# Fitting an antibody Fv to a DUF3168 domain-containing protein

The surface this antibody covers on its target, a DUF3168 domain-containing protein from Anaerotignum, is formed mainly by two helices, bordered by a loop and a stretch of strand. It mixes nonpolar side chains with polar and charged ones.

Target sequence: MLQNDLYQLLAKTGLDVYFYQTEEPVSPPYVVYLRDGTASWGSDDRNFIRKDSYIVEFYSVKQDAENQGKIETLLDSAGINYTTVESYLQDEGLYMVAFYFDIVRKV

Starting Fv sequences: VH: EVQLVESGAEVKKPGSSVKVSCKASGDTFSNNYYSWVRQAPGQGLEWMGGIVVILDTANYAQKFQGRVTITADESTSTAYMELSSLRSEDTAVYYCARVEFYITGSGDLTVAMGVWGQGTTVTVSS VL: QSALTQPASVSGSLGQSVTISCTGSSSDVGDDLGVSWYQQHPGKAPNLMIYDTNRASGVSNRFSGSKSGNTASLTISGLQAEDEADYYCSSLIKGKGFVFGGGTKLTVL

Predicted complex (target, then binder):
């Protein structure tokens, strides 16, 4: 349930969304997300900042600008800055677009 | 059906701050994105910022960066907007709105402010 | 609030049609400007009419939205007295968040 927060946001795209990995073979297109890391730090006055790093992976059989665009619209509407890495997964026969972003908040 | 009810009118002196509340009735406050939009007398609508409640992540229009703080309290289903260092030009009606996500007829995702509060009049006078 | 440009006012006679434009700079919006349209009567909160080119729930089919390049348009056919209001377009602009046009006052003659 830890990642339920991002699941609810990603589900607004209407795409199938899975945390960390799929348990069974699933039909593209779909989204897999995970939290890549968490960092915390503070100043002398004990103000703490928490940074959670996420990877959102979009999988498709062909390049799919329409569904990729839904993820981009969602992140843009939330004011989230992201970078992307695109790959073709030869063994799986799938394109993958990975979105990397951080969520930073004061604790 | 979601309704957004804002706090009452405020009269403030320059240099002070104001905090406007927006209580959502209905379900699923935590799953939604709430925006703040203001309108000075006789002027147009101006987006100030918003918050994705479940991520506790706010973003702000550049004009207001550093003066506005947007927060949410899940336990009371209430979003807040606080504007500091008030000036007379901050006199306006302040609206909260729920940002909604739509799948268009072409299959694209689009966003719009589908539900609006009634507005809170803030007057800044010396 | 200059990223989206609307005419300050438009007018039309009962039963006729009017069109309100919303134009973005190509650097901010590219070639596919999708906007939402809001109607605001005096003293009232804005009300969503159109998202992209689709009518919001409960909105009369006299209201229609269209877009081409960096311009979106709201067309109101069969003008009625209650259509007299202010109309705003809005778009999500990457790097800036939501932006509203300056608004258009519709007068029904």
């Amino acid at each position: 349930m830890l990642q339920n927060d991002l699941y609810q946001l990603l589900a607004k795209t209407g795409l199938d969304v899975y945390f960390y990995q799929t348990e069974e073979p699933v039909s593209p297109p779909y989204v897999v997300y995970l939290r890549d890391g968490t960092a915390s730090w503070g100043s002398d006055d004990r103000n703490f900042i928490r940074k959670d790093s996420y990877i959102v992976e979009f999988y498709s059989v062909k390049q799919d600008a329409e569904n990729q665009g839904k993820i981009e619209t969602l992140l843009d509407s939330a004011g989230i800055n992201y970078t992307t890495v695109e790959s073709y997964l030869q063994d799986e026969g799938l394109y993958m677009v990975a979105f990397y972003f951080d969520i930073v908040r004061k604790v | 059906e979601v309704q957004l009810v804002e706090s009452g009118a405020e009269v403030k002196k320059p240099g002070s701050s104001v905090k406007v509340s927006c209580k959502a009735s209905g379900d699923t406050f935590s799953n939604n994105y709430y925006s703040w939009v203001r309108q000075a007398p006789g002027q147009g609508l101006e987006w100030m910022g918003g918050i994705v409640v479940i991520l506790d992540t706010a973003n702000y229009a550049q004009k207001f960066q550093g003066r506005v703080t947007i927060t949410a309290d899940e336990s009371t289903s209430t979003a807040y907007m606080e504007l500091s260092s008030l000036r007379s030009e901050d006199t306006a009606v302040y609206y909260c709105a729920r940002v909604e996500f739509y799948i268009t007829g072409s299959g694209d995702l689009t966003v719009a402010m589908g539900v609006w509060g009634q507005g809170t009049t803030v007057t800044v006078s010396s | 609030q200059s990223a989206l440009t609307q005419p300050a006012s438009v007018s039309g006679s009962l039963g006729q049609s009017v069109t309100i434009s919303c134009t973005g700079s190509s650097s901010d919006v590219g070639d596919d400007l999708g906007v939402s349209w809001y109607q605001q009567h005096p003293g009232k909160a804005p009300n969503l009419m159109i998202y992209d080119t689709n009518r919001a729930s409960g909105v009369s089919n006299r209201f229609s939205g269209s877009k081409s390049g960096n311009t979106a348009s709201l067309t109101i056919s069969g003008l009625q007295a209650e259509d007299e209001a202010d109309y705003y377009c809005s778009s999500l602009i990457k790097g800036k968040g939501f932006v509203f046009g300056g608004g258009t006052k519709l007068t029904v003659l």

All structures and effects on binding described here were inferred by computation, and none was observed in an experiment. Antibody residues are marked HC (heavy chain) or LC (light chain), and unmarked residues belong to the target. Numbering is sequential along each chain and follows no antibody scheme.

In the starting model, CDR-H1 hydrogen-bonded to target K12 and S77, while CDR-H2 covered D5, L6, Q8, A78 and G79. In CDR-H3, HC F101 lay against K12, L74 and S77, and HC L109 against K70 and T73. CDR-L3 reached D76, S77 and Y82.

## Design 1

HC T57->Y/HC D108->G was expected to bind about as well as the starting design, which remained the best design so far.

In CDR-H2, HC T57 had only grazed target I103. The larger tyrosine rested on I80 and I103 and hydrogen-bonded to the G79 backbone. In CDR-H3, glycine removed a negative charge near E66 and bonded to that residue through its own backbone. HC D56 also gained a salt bridge with R105. These apparently useful contacts do not explain the unchanged outcome.

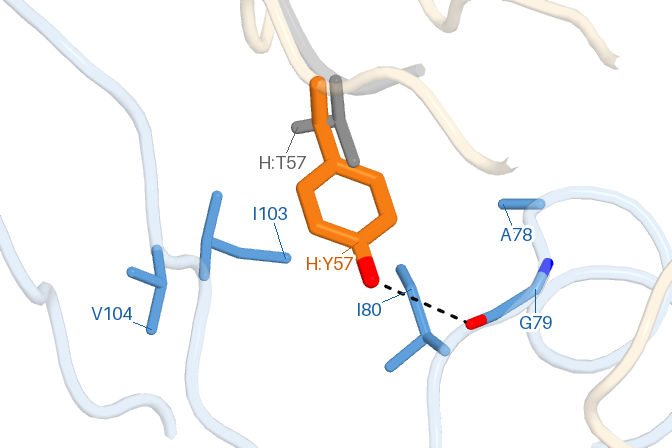
HC T57->Y, with the old side chain gray, the new one orange, and target A78, G79, I80, I103 and V104 blue. Here and below, any dashes link polar atoms that lie close in one sampled model; the text counts only contacts that most of the models share.

## Design 2

The calculation strongly disfavored HC I54->V/LC L92->A relative to the start, and both edits were dropped.

HC I54 in CDR-H2 had contacted target D5 and Q8, and LC L92 in CDR-L3 had covered D76 and S77. Shortening both side chains may have loosened the fit, but the antibody could not be placed reliably, so its new contacts are unknown.

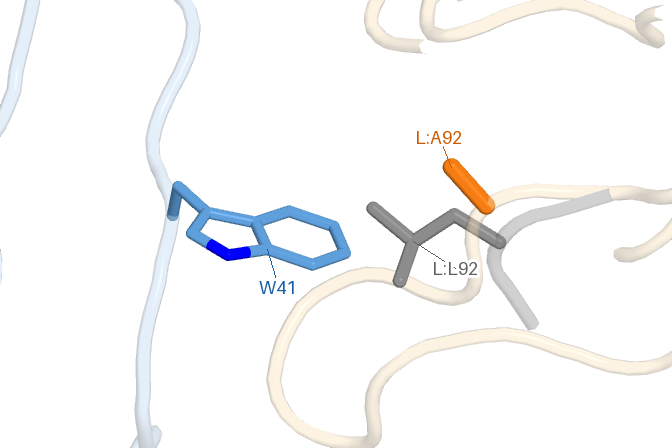
LC L92->A with target W41, the old binder laid onto the new pose.

## Design 3

HC N31->Y/HC T57->Y was favored over the start and became the best design so far.

In CDR-H1, HC Y31 kept the backbone hydrogen bond to target K12 and added contact with Q8. HC Y57 again reached G79, I80 and I103. Tyrosine plausibly suits that patch, offering a ring to the isoleucines and a hydrogen bond to the loop backbone. Elsewhere, HC V52 gained L9 and HC L109 gained T13, while HC I54 lost Q8. Neither edit was tried alone, so the credit belongs to the pair.

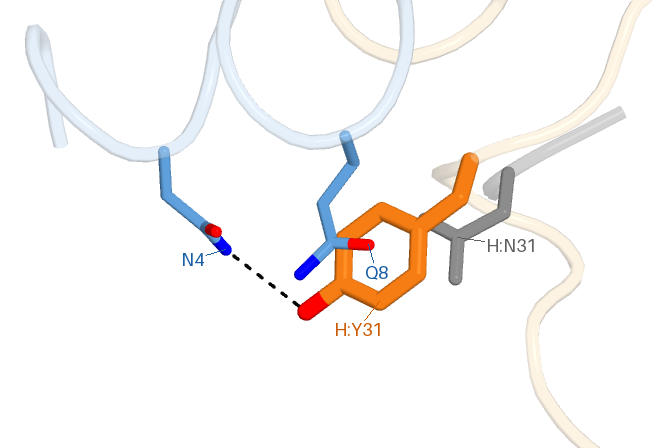
HC N31->Y with target N4 and Q8.

## Design 4

With HC D56->A/HC S106->Y/HC D108->M, the antibody was expected to be a much weaker binder than design 3, and the edits were discarded.

HC D56 in CDR-H2 had leaned on target R105, which alanine scarcely reached. In CDR-H3, HC Y106 only brushed E66, as the serine had, and HC M108 removed the like-charge pairing while making little contact. Losing an acid beside R105 may have been costly, although the three effects cannot be separated.

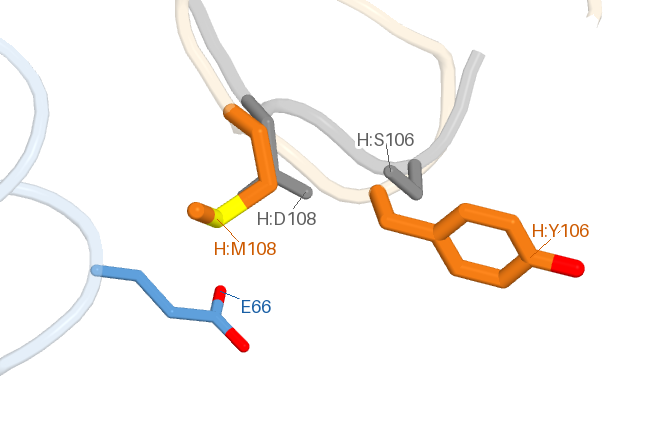
HC S106->Y/HC D108->M with target E66.

## Design 5

The single edit HC Y33->L gave a predicted stronger binder than design 3 and was carried forward.

This CDR-H1 tyrosine had sat against target S77 and hydrogen-bonded to its backbone. Leucine gave up those contacts and settled against the methyl side chain of A78. Nonpolar fit seems to matter more here than the hydrogen bond, perhaps because burying a polar group means stripping away its water.

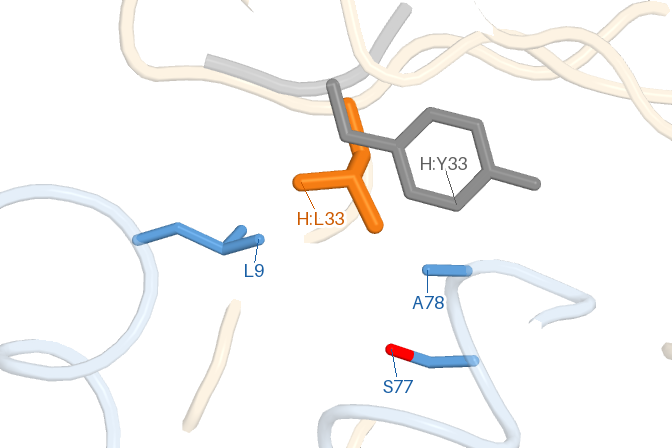
HC Y33->L with target L9, S77 and A78.

## Design 6

HC L33->F/HC F101->Y was neither favored nor disfavored, leaving design 5 as the best design so far.

HC F33 kept target A78 and also reached L9 and L74, all nonpolar partners. HC Y101 retained the contacts with K12, L74 and S77 and added a hydrogen bond to S77. Both rings appeared to be accommodated, but the extra contacts brought no net predicted gain.

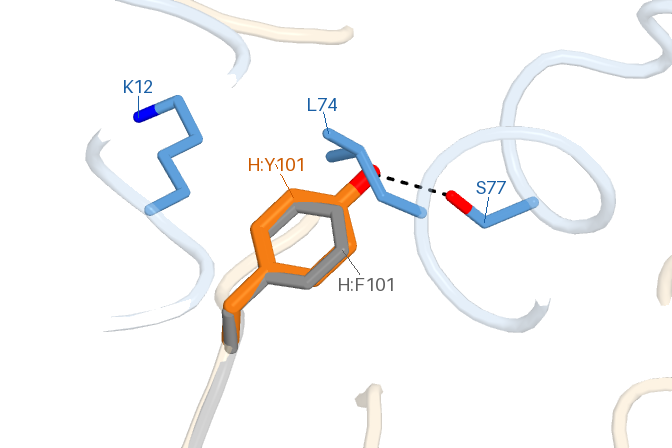
HC F101->Y with target K12, L74 and S77.

## Design 7

HC N59->D/HC S106->Y was heavily disfavored against design 5 and was not kept.

HC N59 in CDR-H2 had rested on target G79, while HC S106 lay at the fringe of the site near E66. The edits added charge at one position and bulk at the other. The resulting model was too uncertain for its contacts to explain the loss.

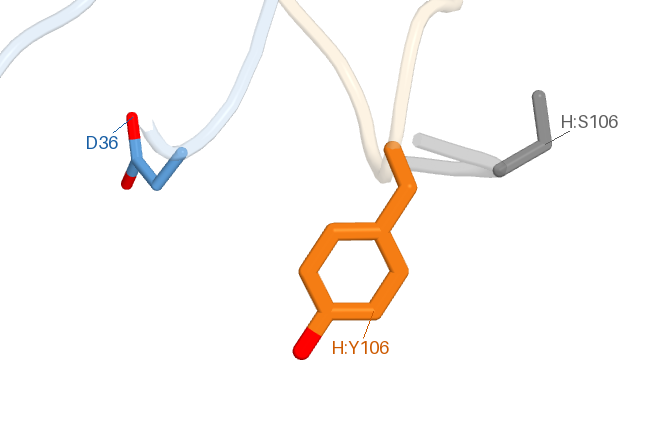
HC S106->Y with target D36, the old binder superimposed on the new pose.

## Design 8

HC L33->H was expected to be a weaker binder than design 5, so leucine stayed.

Histidine lost the contact with target A78 and only skimmed L9, L74 and S77. HC V52 also lost L9, and HC L109 lost T13. A polar ring probably matches this largely nonpolar patch poorly, consistent with leucine's earlier advantage over tyrosine.

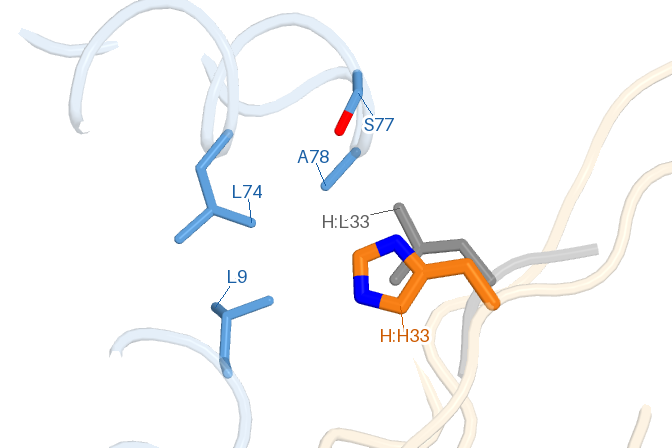
HC L33->H with target L9, L74, S77 and A78.

## Design 9

For HC F101->V/HC D108->H, the prediction was much weaker binding, and design 5 stood.

HC F101 had spanned both helices, whereas the short valine held target K12 but lost L74 and S77. HC H108 lay against E66 and bonded to it through its own backbone, and contacts elsewhere were both gained and lost. The missing ring is a plausible cause, though this pair did not isolate it.

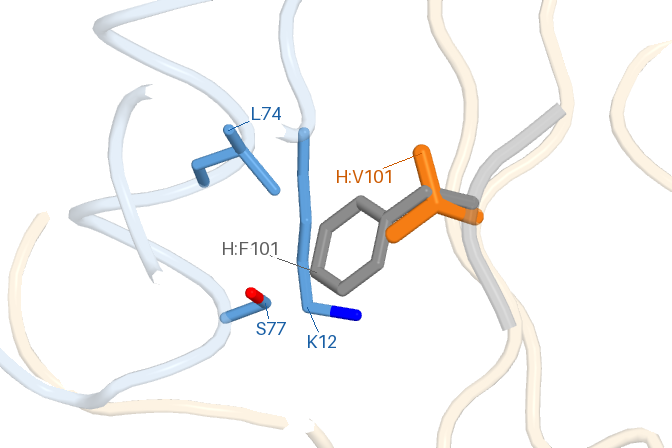
HC F101->V with target K12, L74 and S77.

## Design 10

The calculation disfavored HC N32->I/HC I54->Y compared with design 5, and neither edit was retained.

HC N32 in CDR-H1 had hydrogen-bonded to target K12. Isoleucine, whose side chain cannot do so, found no lasting contact. HC Y54 met Q8 in place of D5, and HC Y31 lost its backbone bond to K12. The loss of polar partners for K12 may have outweighed the new contacts made nearby by HC L55.

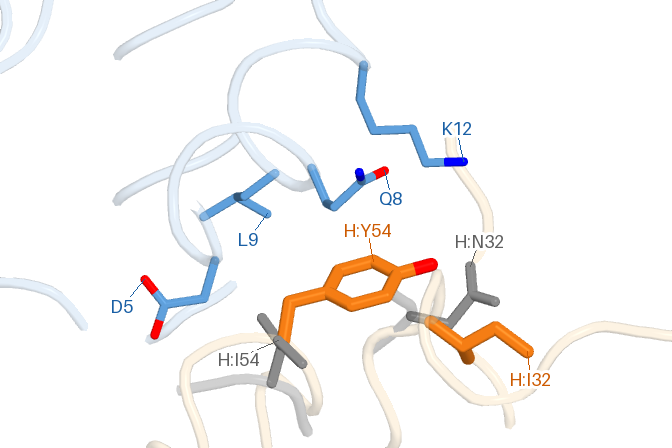
HC N32->I/HC I54->Y with target D5, Q8, L9 and K12.

## Design 11

HC F101->L/LC L92->I was expected to bind far more weakly than design 5 and was set aside.

LC I92 covered target D76 and S77 as leucine had. HC L101, like valine before it, kept only K12, and HC L109 lost T13. The contacts pointed toward HC position 101, although a cost from the light-chain edit could not be excluded.

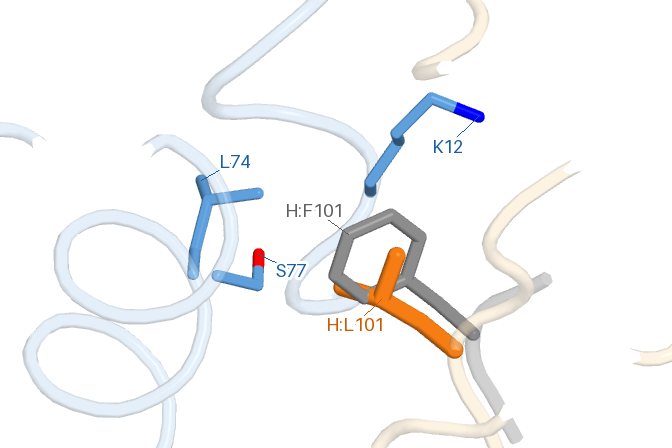
HC F101->L with target K12, L74 and S77.

## Design 12

HC V99->L/LC L33->I/LC G34->Y was favored by the calculation and replaced design 5 as the best design so far.

None of the original residues had touched the target consistently. Afterward, HC L99 in CDR-H3 just reached S77, while the two CDR-L1 positions still made no stable contact. HC L33 gained K12, and LC K94 lost its hydrogen bond to Y82. Direct contacts do not account for the improvement, which might reflect better support for the binding loops.

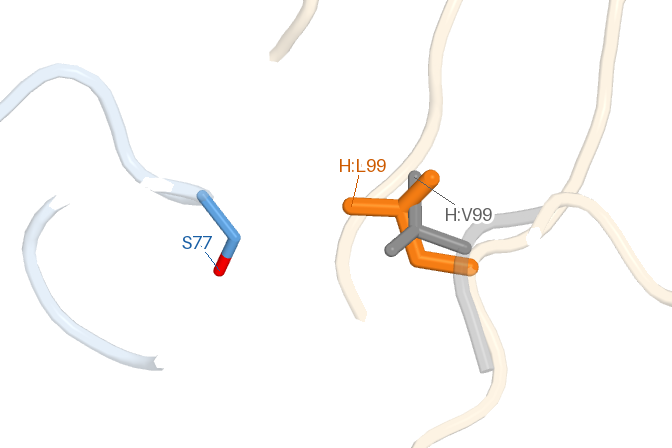
HC V99->L with target S77.

## Design 13

HC Y31->I/HC L33->Y/HC Y57->R yielded a predicted weaker binder, so design 12 was retained.

HC I31 preserved the contacts with target Q8 and K12, and HC R57 those with G79, I80 and I103. HC Y33 lost K12, kept A78, added L9 and S77, and hydrogen-bonded to the L74 backbone. These contacts do not explain the decline, but a cost from restoring tyrosine would agree with design 5.

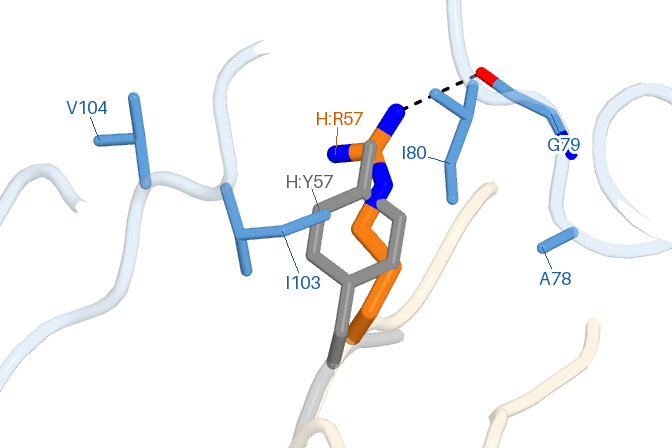
HC Y57->R with target A78, G79, I80, I103 and V104.

## Design 14

On its own, HC F101->L was strongly disfavored relative to design 12 and was rejected.

Leucine again held target K12 while losing L74 and S77. This time the edit was isolated, showing that it sufficed for a large predicted loss. Hydrophobicity alone seems inadequate here: phenylalanine and tyrosine bridged the helices, whereas valine and leucine did not.

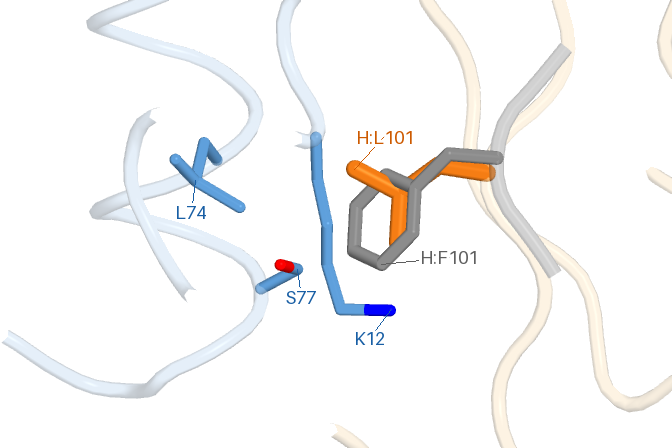
HC F101->L with target K12, L74 and S77.

## Design 15

HC Y57->R/HC G107->N was expected to be a weaker binder than design 12 and was not adopted.

Arginine kept the bond to the target G79 backbone and the contact with I80, but lost I103. In CDR-H3, HC N107 hydrogen-bonded to K70, which glycine had hardly touched. A charged side chain may suit the isoleucine patch less well than a ring, or replacing glycine may have strained the loop.

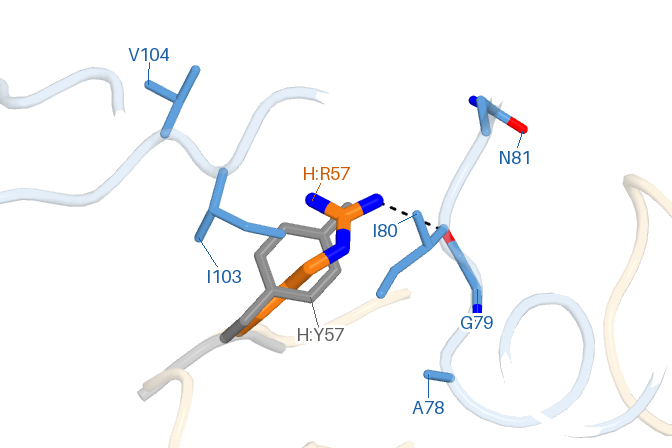
HC Y57->R with target A78, G79, I80, N81, I103 and V104.

## What the predictions favor

Design 12 was the best overall and was expected to be a far stronger binder than the start. It carried HC N31->Y/HC Y33->L/HC T57->Y/HC V99->L/LC L33->I/LC G34->Y.

Final Fv sequences: VH: EVQLVESGAEVKKPGSSVKVSCKASGDTFSYNLYSWVRQAPGQGLEWMGGIVVILDYANYAQKFQGRVTITADESTSTAYMELSSLRSEDTAVYYCARLEFYITGSGDLTVAMGVWGQGTTVTVSS VL: QSALTQPASVSGSLGQSVTISCTGSSSDVGDDIYVSWYQQHPGKAPNLMIYDTNRASGVSNRFSGSKSGNTASLTISGLQAEDEADYYCSSLIKGKGFVFGGGTKLTVL

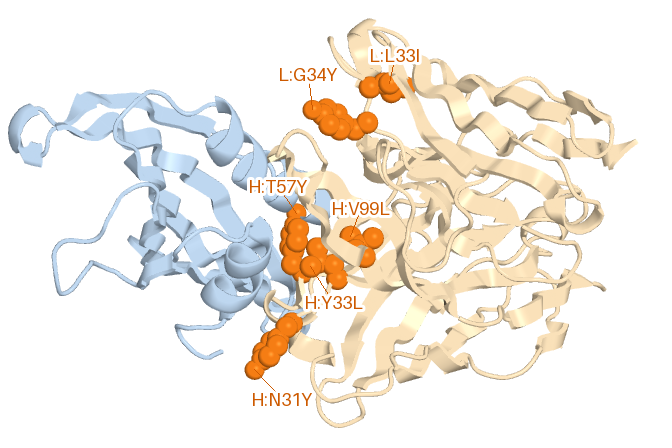
The final complex, with the target pale blue, the binder pale orange and the side chains that differ from the start as orange spheres.

The predictions most clearly favor an aromatic ring at HC position 101, bridging target K12, L74 and S77, and a nonpolar side chain such as leucine at HC position 33, against A78. They also favor tyrosines together at HC positions 31 and 57, the first beside Q8 and the second over G79, I80 and I103. HC L99, LC I33 and LC Y34 are supported only as a group.

Combined edits suggest, less firmly, keeping HC N32 as a hydrogen-bond partner for K12, the acidic HC D56 beside R105, the neutral HC N59 at G79, and the full-sized aliphatic HC I54 and LC L92. No design that removed the like charge near E66 came out ahead. The main things to avoid are smaller aliphatic residues at HC position 101 and polar rings at HC position 33. HC R57 and HC Y106 also warrant caution, since each appeared only in disfavored combinations.